Q: The target is a CULT domain-containing protein from a Deltaproteobacteria bacterium: MLREDAQQAGGATRADADPVWRCASCGAEVARARDRIPLDGAATRAFVNPEGIEYVVAGFSEAAGCSEVSDPSPYWSWFPGCSWQVSLCRSCSAHLGWRFSGAARFYGLIVDRLTAP

The starting nanobody, numbered sequentially along its chain, is: QVQLQESGGGLVQPGGSLRLSCAASGLIVSTFPMGWFRQAPGKEREFVAMIGWSDSKTDYADSVKGRFTISRDNGKNTVYLQMDSLKPEDTAVYYCAADFHPFGSSSEEEAYQSWGQGTQVTVSS

The predicted pose of the binder on its target:
């Protein structure tokens, strides 16, 4: 279970820029490291769909570099009580993950489609 | 601003062929399962065909198997429905749609969250 107020990653130190996660396809800024949150108490969650596609998902409380392209849907949601919207890179439209809303509000972003800071 | 734009519909005689196209913008068609649905007047919209993340992962409604072929051209960001041996029963508005749900490809309408405006196919009787 995830909470909207879940822990945020600490911000950059005084000597560093505010670290950001970037789209692996185009390099655009997607989310700040300080907005990283745990998913069900873990750094990532792995989901395997029935066709064998694996998504390793990291949680973020905010992801300003994403655009959502549909209304929220509860259909086959990974997180009970939450609806999902697909999240695309705002700059290049690459599929980066989903925004979840309802019982909690957060982004679940696919780690191998991002570049870590 | 995801947009799906269908084209290629029209009037055709029974036994004829059409190829429908679905050009996408704001969405990369290779990263989502894509589908075709159709709706005849007075009927509910029904599944026709889908293509999964792999071009070899396809599924078809029983009524069109062996006659219709879904494909895509990732370079043109376009999905196609080749329709052969058309019958009057194929008369409908045909819709292209993108499957955004996190679990697998699907023939269920609820999996598809982005829809085109539709293109009319009329098979003359």
């Amino acid at each position: 279970m995830l909470r909207e107020d879940a822990q945020q990653a600490g911000g950059a130190t005084r000597a560093d820029a505010d670290p950001v996660w970037r789209c692996a396809s185009c390099g655009a800024e997607v989310a700040r490291a300080r907005d990283r949150i745990p998913l069900d108490g873990a750094a990532t969650r792995a989901f395997v769909n029935p066709e064998g596609i694996e998504y390793v998902v990291a949680g973020f409380s905010e992801a300003a570099g994403c655009s959502e392209v549909s209304d929220p849907s509860p259909y086959w949601s990974w997180f009970p009580g939450c609806s999902w919207q697909v999240s695309l890179c705002r700059s290049c439209s690459a599929h980066l993950g989903w925004r979840f809303s309802g019982a909690a509000r957060f982004y679940g972003l696919i780690v191998d489609r991002l570049t870590a800071p | 601003q995801v947009q799906l734009q269908e084209s290629g519909g029209g009037l055709v005689q029974p036994g004829g062929s059409l190829r429908l196209s679905c050009a996408a913008s704001g969405l990369i068609v290779s990263t989502f399962p894509m589908g075709w649905f159709r709706q005849a007047p007075g009927k509910e919209r029904e599944f026709v065909a889908m293509i999964g993340w792999s071009d070899s992962k396809t599924d078809y409604a029983d009524s069109v198997k062996g006659r219709f072929t879904i494909s895509r051209d990732n370079g043109k960001n376009t999905v196609y429905l080749q329709m052969d041996s058309l019958k009057p029963e194929d008369t409908a508005v045909y819709y292209c749609a993108a499957d955004f749900h996190p679990f697998g490809s699907s023939s269920e309408e609820e999996a598809y969250q982005s829809w085109g405006q539709g293109t009319q196919v009329t098979v003359s009787s």

A: All structures and binding outcomes here come from computational predictions of the interface, not from measurements.

Q: The nanobody's Gln113, in CDR3, rests against target Trp84. What happens with Gln113 to Tyr?

A: The edit is predicted to be tolerated, with no real gain, so the starting design remains the running best. Tyrosine finds no steady partner, and CDR3 loses some packing on target Tyr75 and Trp76. CDR1 picks up contacts with target Cys92, Ala94 and His95, which may offset those losses.

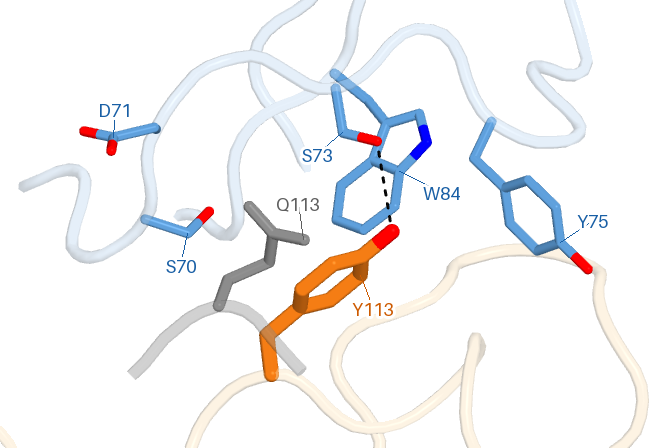
Gln113 to Tyr near target Tyr75 and Trp84, with the old side chain in gray, the new one in orange and target residues in blue. Here and below, any dashes link polar atoms that lie close in one sampled model; the text follows the consensus of the predictions, so the two can differ.

Q: Gly104 in CDR3 only brushes target Asn49. How does Gly104 to Asp fare?

A: It comes out level in the prediction and is not kept. Aspartate merely grazes target Pro50, so its charge has no evident partner. Elsewhere, hydrogen bonds to the target are both lost and gained.

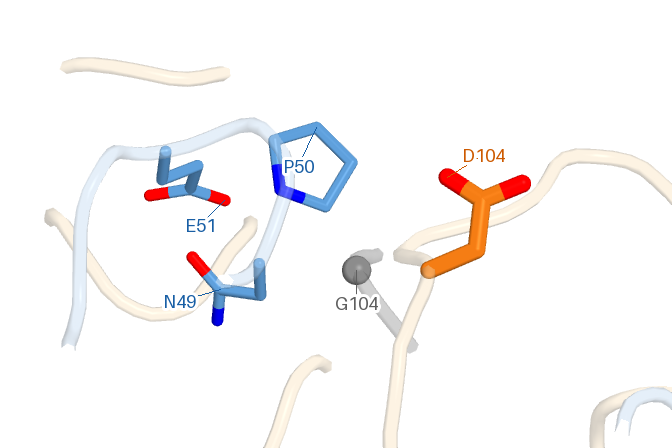
Gly104 to Asp beside target Asn49, Pro50 and Glu51.

Q: Phe103 in CDR3 lies against target Pro50, Trp76 and Trp78. What about Phe103 to Tyr?

A: The modelled interaction hardly changes, and phenylalanine stays. Tyrosine retains only the contact with Trp78, which suggests that an aromatic ring here need not reach all three partners.

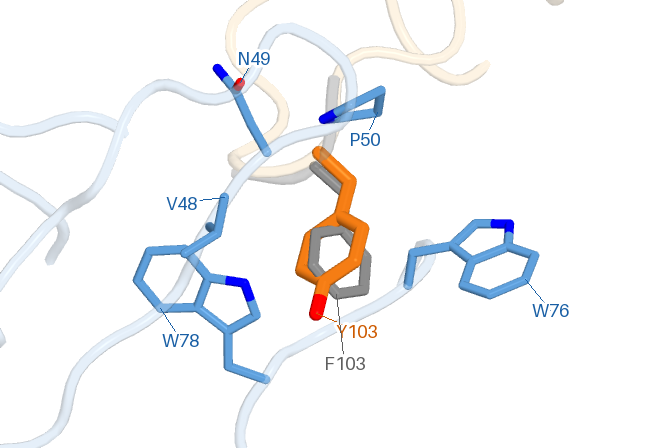
Phe103 to Tyr with target Pro50, Trp76 and Trp78.

Q: In CDR2, Trp53 packs against the target's Glu51 and Ile53. What does Trp53 to Ile do?

A: The modelled interaction gets stronger, and this design becomes the running best. The new isoleucine still meets the target's Ile53, and its backbone now hydrogen-bonds to Glu51. A smaller hydrophobic side chain probably lets the loop settle against the target while preserving the nonpolar contact.

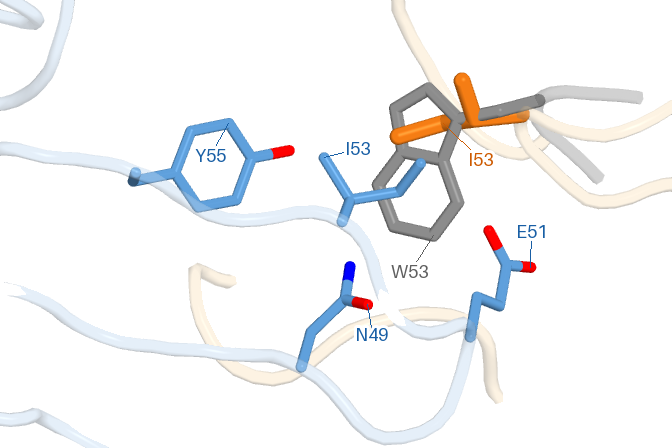
Trp53 to Ile facing the target's Glu51, Ile53 and Tyr55.

Q: Lys57 in CDR2 leans on target Glu51, and Pro102 in CDR3 sits against target Trp78, Trp84 and Trp98. What if Lys57 to Arg is paired with Pro102 to Gly?

A: The pair is predicted to bind worse and is dropped. Arginine keeps the Glu51 contact, but glycine leaves the three tryptophans and only skims target Asn49 and Pro50. Losing proline's ring and rigidity is a plausible cause, though this design cannot separate the two edits.

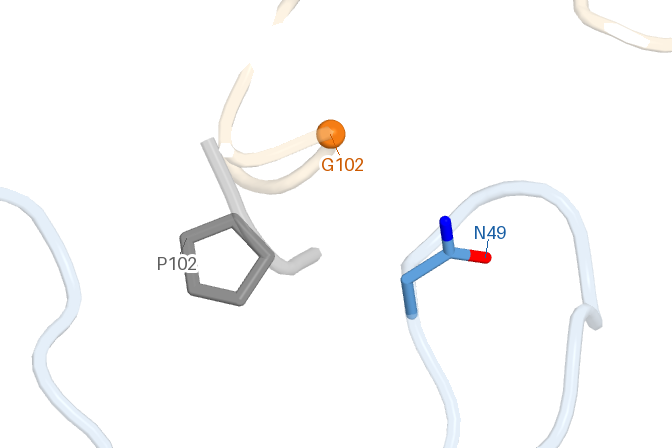
Pro102 to Gly near target Asn49, with the old binder laid onto the new pose.

Q: Ala111 in CDR3 touches target Tyr75. How does Ala111 to Val turn out?

A: It comes out behind in the prediction, so alanine stays. Valine still touches Tyr75, and hydrogen bonds even appear elsewhere, so the contacts do not explain the result. A branched side chain may suit this stretch of the loop less well.

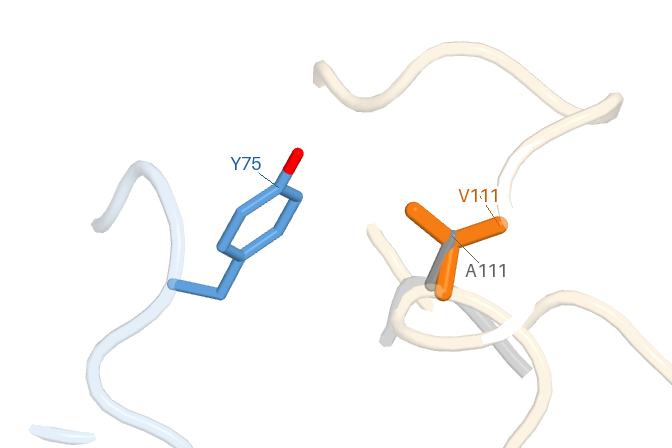
Ala111 to Val against target Tyr75.

Q: Glu108 in CDR3 both packs against and hydrogen-bonds to target Tyr75. What comes of Glu108 to Asp?

A: Predicted binding is about the same, and the edit is not carried forward. Aspartate preserves both contacts, so either length of acidic side chain appears able to reach the tyrosine.

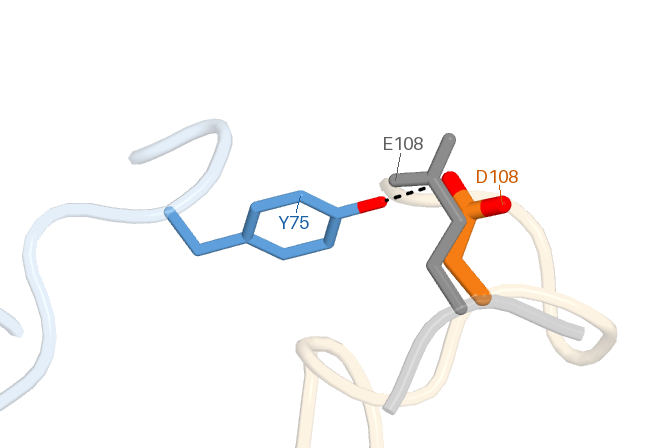
Glu108 to Asp beside target Tyr75.

Q: In the running best, which carries isoleucine at 53, Gln113 contacts target Ser70 and Trp84. What does Gln113 to Tyr do in this setting?

A: Here it is predicted to be damaging, and glutamine stays. Tyrosine keeps Ser70 and hydrogen-bonds to the backbone of target Asp71, but gives up Trp84, while the nanobody's Ala111 leaves target Tyr75. Those two losses also occurred the first time, without the new CDR1 contacts now to offset them, which may explain the difference.

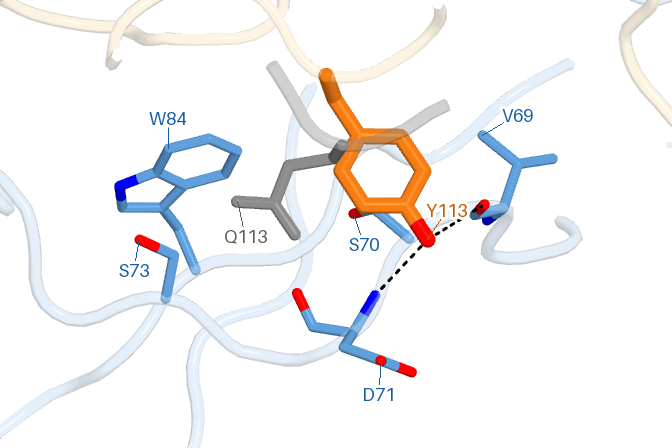
Gln113 to Tyr among target Ser70, Asp71 and Trp84.

Q: His101 in CDR3 packs against target Tyr75, Trp76 and Trp84. What is the result of His101 to Gly?

A: This design comes out ahead in the prediction and becomes the running best. Glycine makes only faint contact with target Trp84 and Trp98, so lost packing is not replaced and the local contacts do not explain the gain. Removing histidine may relieve crowding, or glycine's flexibility may help the neighbouring Phe100 and Pro102 seat themselves.

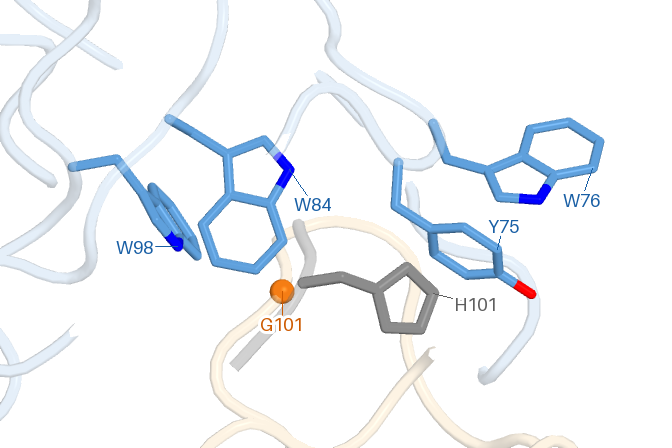
His101 to Gly with target Tyr75, Trp76, Trp84 and Trp98.

Q: Pro102 still lies against target Trp78, Trp84 and Trp98. What about Pro102 to Phe?

A: The modelled interaction gets weaker, so proline stays. Phenylalanine loses its hold on all three and only grazes target Asn49 and Tyr55. Clustered tryptophans can cradle a compact proline ring, and neither this larger side chain nor the earlier glycine seems to reproduce that fit.

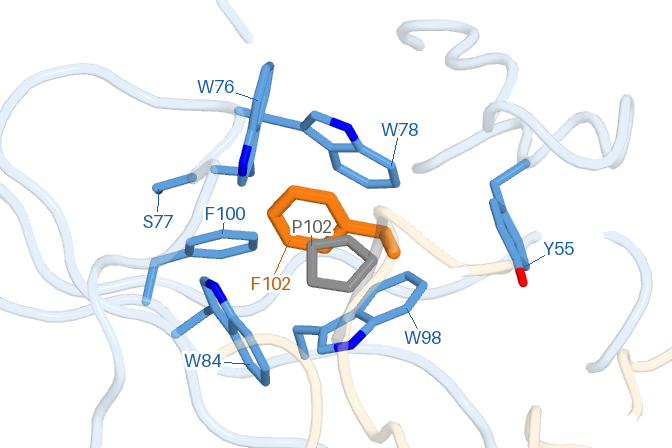
Pro102 to Phe amid target Tyr55, Trp78, Trp84 and Trp98.

Q: The nanobody's Phe100, in CDR3, covers target Val69, Trp84 and Val86, and its backbone hydrogen-bonds to target Trp98. How does Phe100 to Gln do?

A: It is predicted to bind far worse and is discarded. Glutamine keeps the backbone bond and the Val86 contact but loses Val69 and Trp84. A flexible polar side chain is probably a poor substitute for a broad ring on this hydrophobic patch.

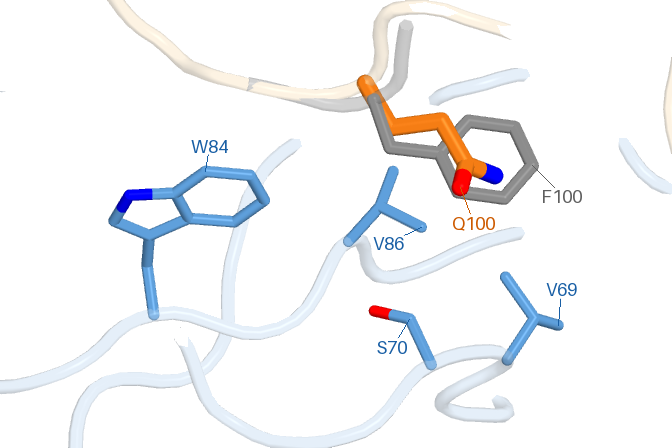
Phe100 to Gln over target Val69, Trp84 and Val86.

Q: Thr31 in CDR1 is barely in reach of target His95 and Arg113, while Ser54 in CDR2 makes a backbone hydrogen bond to target Glu51. What happens with Thr31 to Asp plus Ser54 to Thr?

A: Together they are predicted to be advantageous, and both enter the running best. Asp31 packs against His95 and hydrogen-bonds to its backbone. Thr54 keeps the backbone bond to Glu51 and adds another through its hydroxyl. Either new bond could help anchor its loop, so neither edit can take the credit alone.

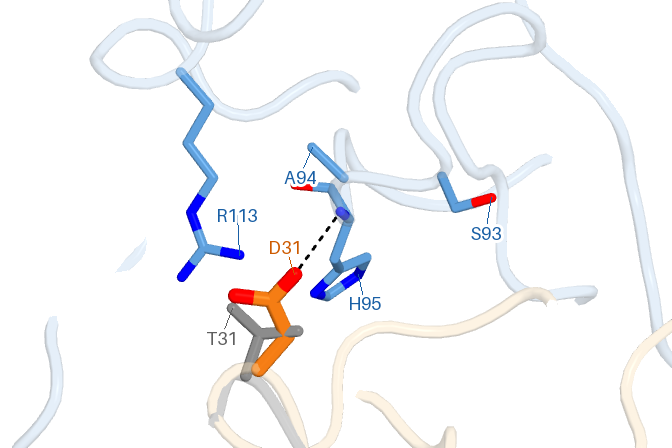
Thr31 to Asp near target Ala94, His95 and Arg113.

Q: The nanobody's Phe100 still covers target Val69, Trp84 and Val86, with Pro102 among the three tryptophans. What if Phe100 to Leu comes with Pro102 to Leu?

A: The design falls far behind in the prediction and is not kept. Leu100 touches only Trp84 and loses the backbone bond to target Trp98. Leu102 meets target Tyr55 and Trp98 and makes a backbone bond to Asn49, but leaves Trp78 and Trp84. The edits cannot be separated, though the pair suggests that shape matters here as well as hydrophobicity.

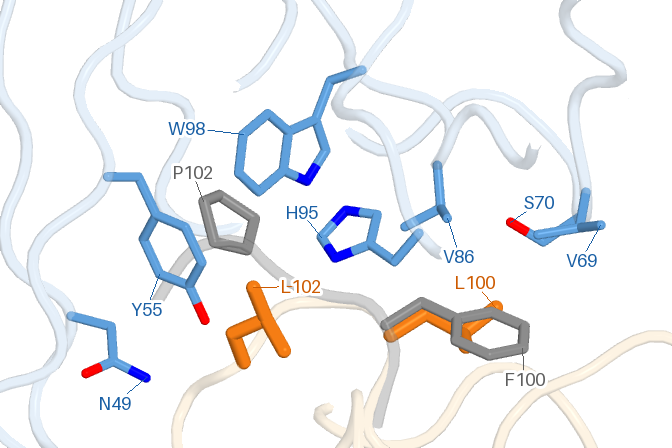
Phe100 to Leu and Pro102 to Leu near target Tyr55, Val69, Val86 and Trp98, with the old binder laid onto the new pose.

Q: And Phe100 to Asn alone, at that same patch of target Val69, Trp84 and Val86?

A: The modelled interaction gets much weaker, and phenylalanine stays. Asparagine retains Trp84, Val86 and the backbone bond to target Trp98, but misses Val69. As with glutamine, touching part of the patch is apparently no match for covering it with an aromatic ring.

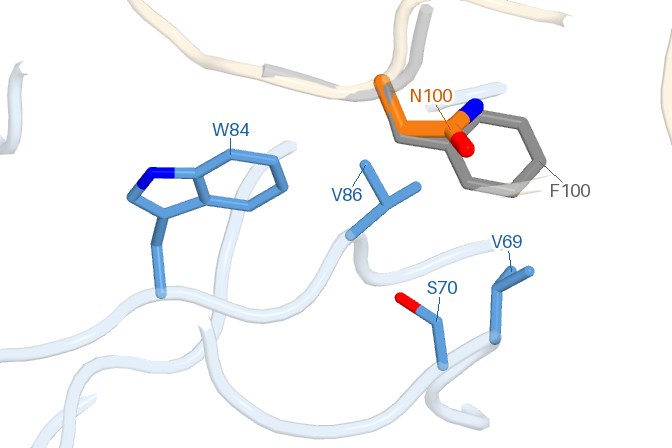
Phe100 to Asn against target Val69, Trp84 and Val86.

Q: Ser105 in CDR3 hydrogen-bonds to target Glu51. What does Ser105 to Met bring?

A: It is predicted to be tolerated, leaving the running best unchanged. Methionine trades the hydrogen bond for packing against target Pro50 and Glu51, and the two seem to be worth about the same.

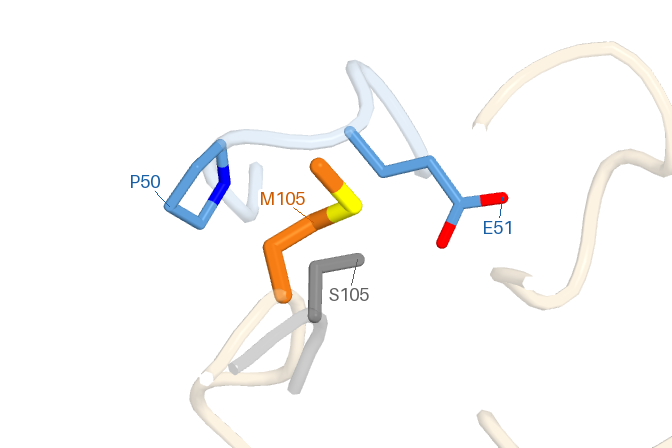
Ser105 to Met beside target Pro50 and Glu51.

Q: Leu27 in CDR1 lightly touches target Leu88 and Ser93, and the nanobody's Phe100 sits on target Val69, Trp84 and Val86. How do Leu27 to Gln and Phe100 to Asp fare together?

A: They are predicted to be severely damaging and are dropped. The model cannot place this nanobody reliably, so no new contacts can be described. Putting a charge on a hydrophobic patch is a likely cause, consistent with the other replacements at 100, but the edit at 27 may also contribute.

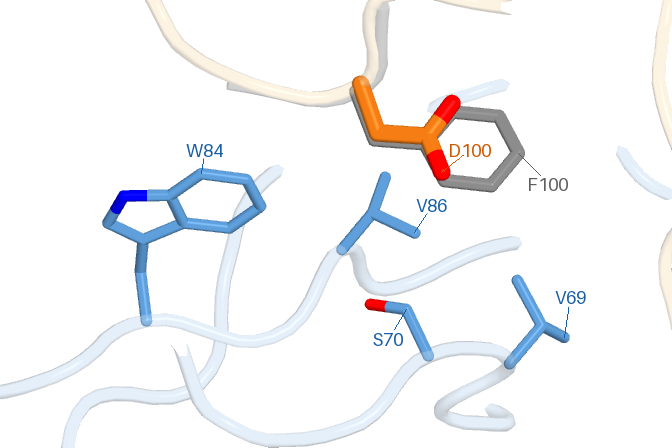
Phe100 to Asp near target Val69, Trp84 and Val86, with the variant laid onto the earlier design's pose.

Q: Asp31 in CDR1 packs against target His95 and hydrogen-bonds to its backbone. What about Asp31 to Asn?

A: The two come out even in the prediction, and aspartate stays. Asparagine makes the same contacts, suggesting that a short hydrogen-bonding side chain is enough and the negative charge is dispensable.

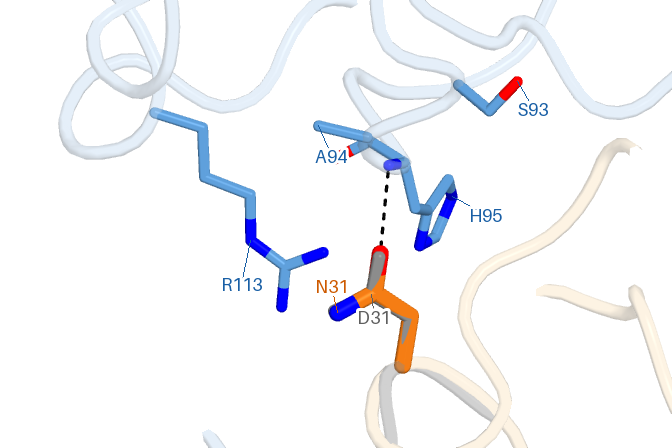
Asp31 to Asn with target Ala94, His95 and Arg113.

Q: Pro33 in CDR1 just grazes target Glu51. What is the effect of Pro33 to Thr?

A: The modelled interaction is essentially unchanged, and proline is retained. Threonine is equally marginal to Glu51, so this position probably contributes little directly.

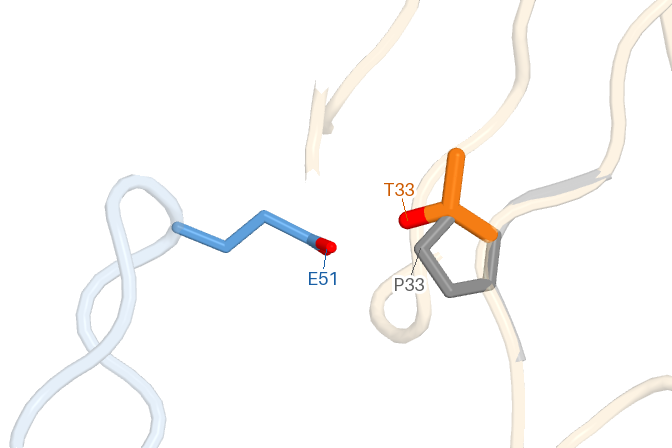
Pro33 to Thr near target Glu51.

Q: Which design is best overall?

A: The one carrying Thr31 to Asp, Trp53 to Ile, Ser54 to Thr and His101 to Gly. It is predicted to bind far better than the start, with a confidently modelled interface. Its sequence is: QVQLQESGGGLVQPGGSLRLSCAASGLIVSDFPMGWFRQAPGKEREFVAMIGITDSKTDYADSVKGRFTISRDNGKNTVYLQMDSLKPEDTAVYYCAADFGPFGSSSEEEAYQSWGQGTQVTVSS

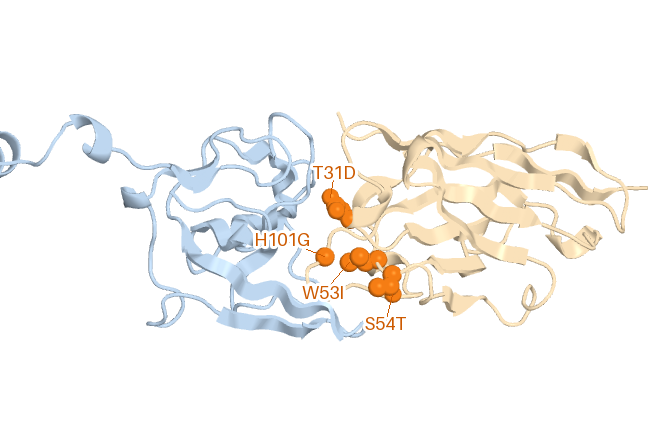
The whole final complex, with the target in pale blue, the binder in pale orange and the side chains that differ from the start as orange spheres.

Q: What does this target want from a binder?

A: The predictions favor two rings in CDR3: phenylalanine at 100 to cover target Val69, Trp84 and Val86, and proline at 102 among target Trp78, Trp84 and Trp98. Between them, glycine is preferred to histidine.

In CDR2 they favor isoleucine over tryptophan at 53, against the target's Ile53. Threonine at 54, bonding to target Glu51, is favored jointly with aspartate at 31, bonding to target His95, where asparagine serves equally well. Beside it, the nanobody's Phe32 packs against target Val86, Leu88 and His95, though no edit tests its importance. Positions 33, 103, 104, 105 and 108 each accept the one alternative tried, without predicted gain.

The predictions argue most strongly against polar side chains at 100, and also against replacing Pro102 or adding bulk at 111 or 113. They reward no simple accumulation of contacts: a smaller side chain can come out ahead even when it touches less of the target.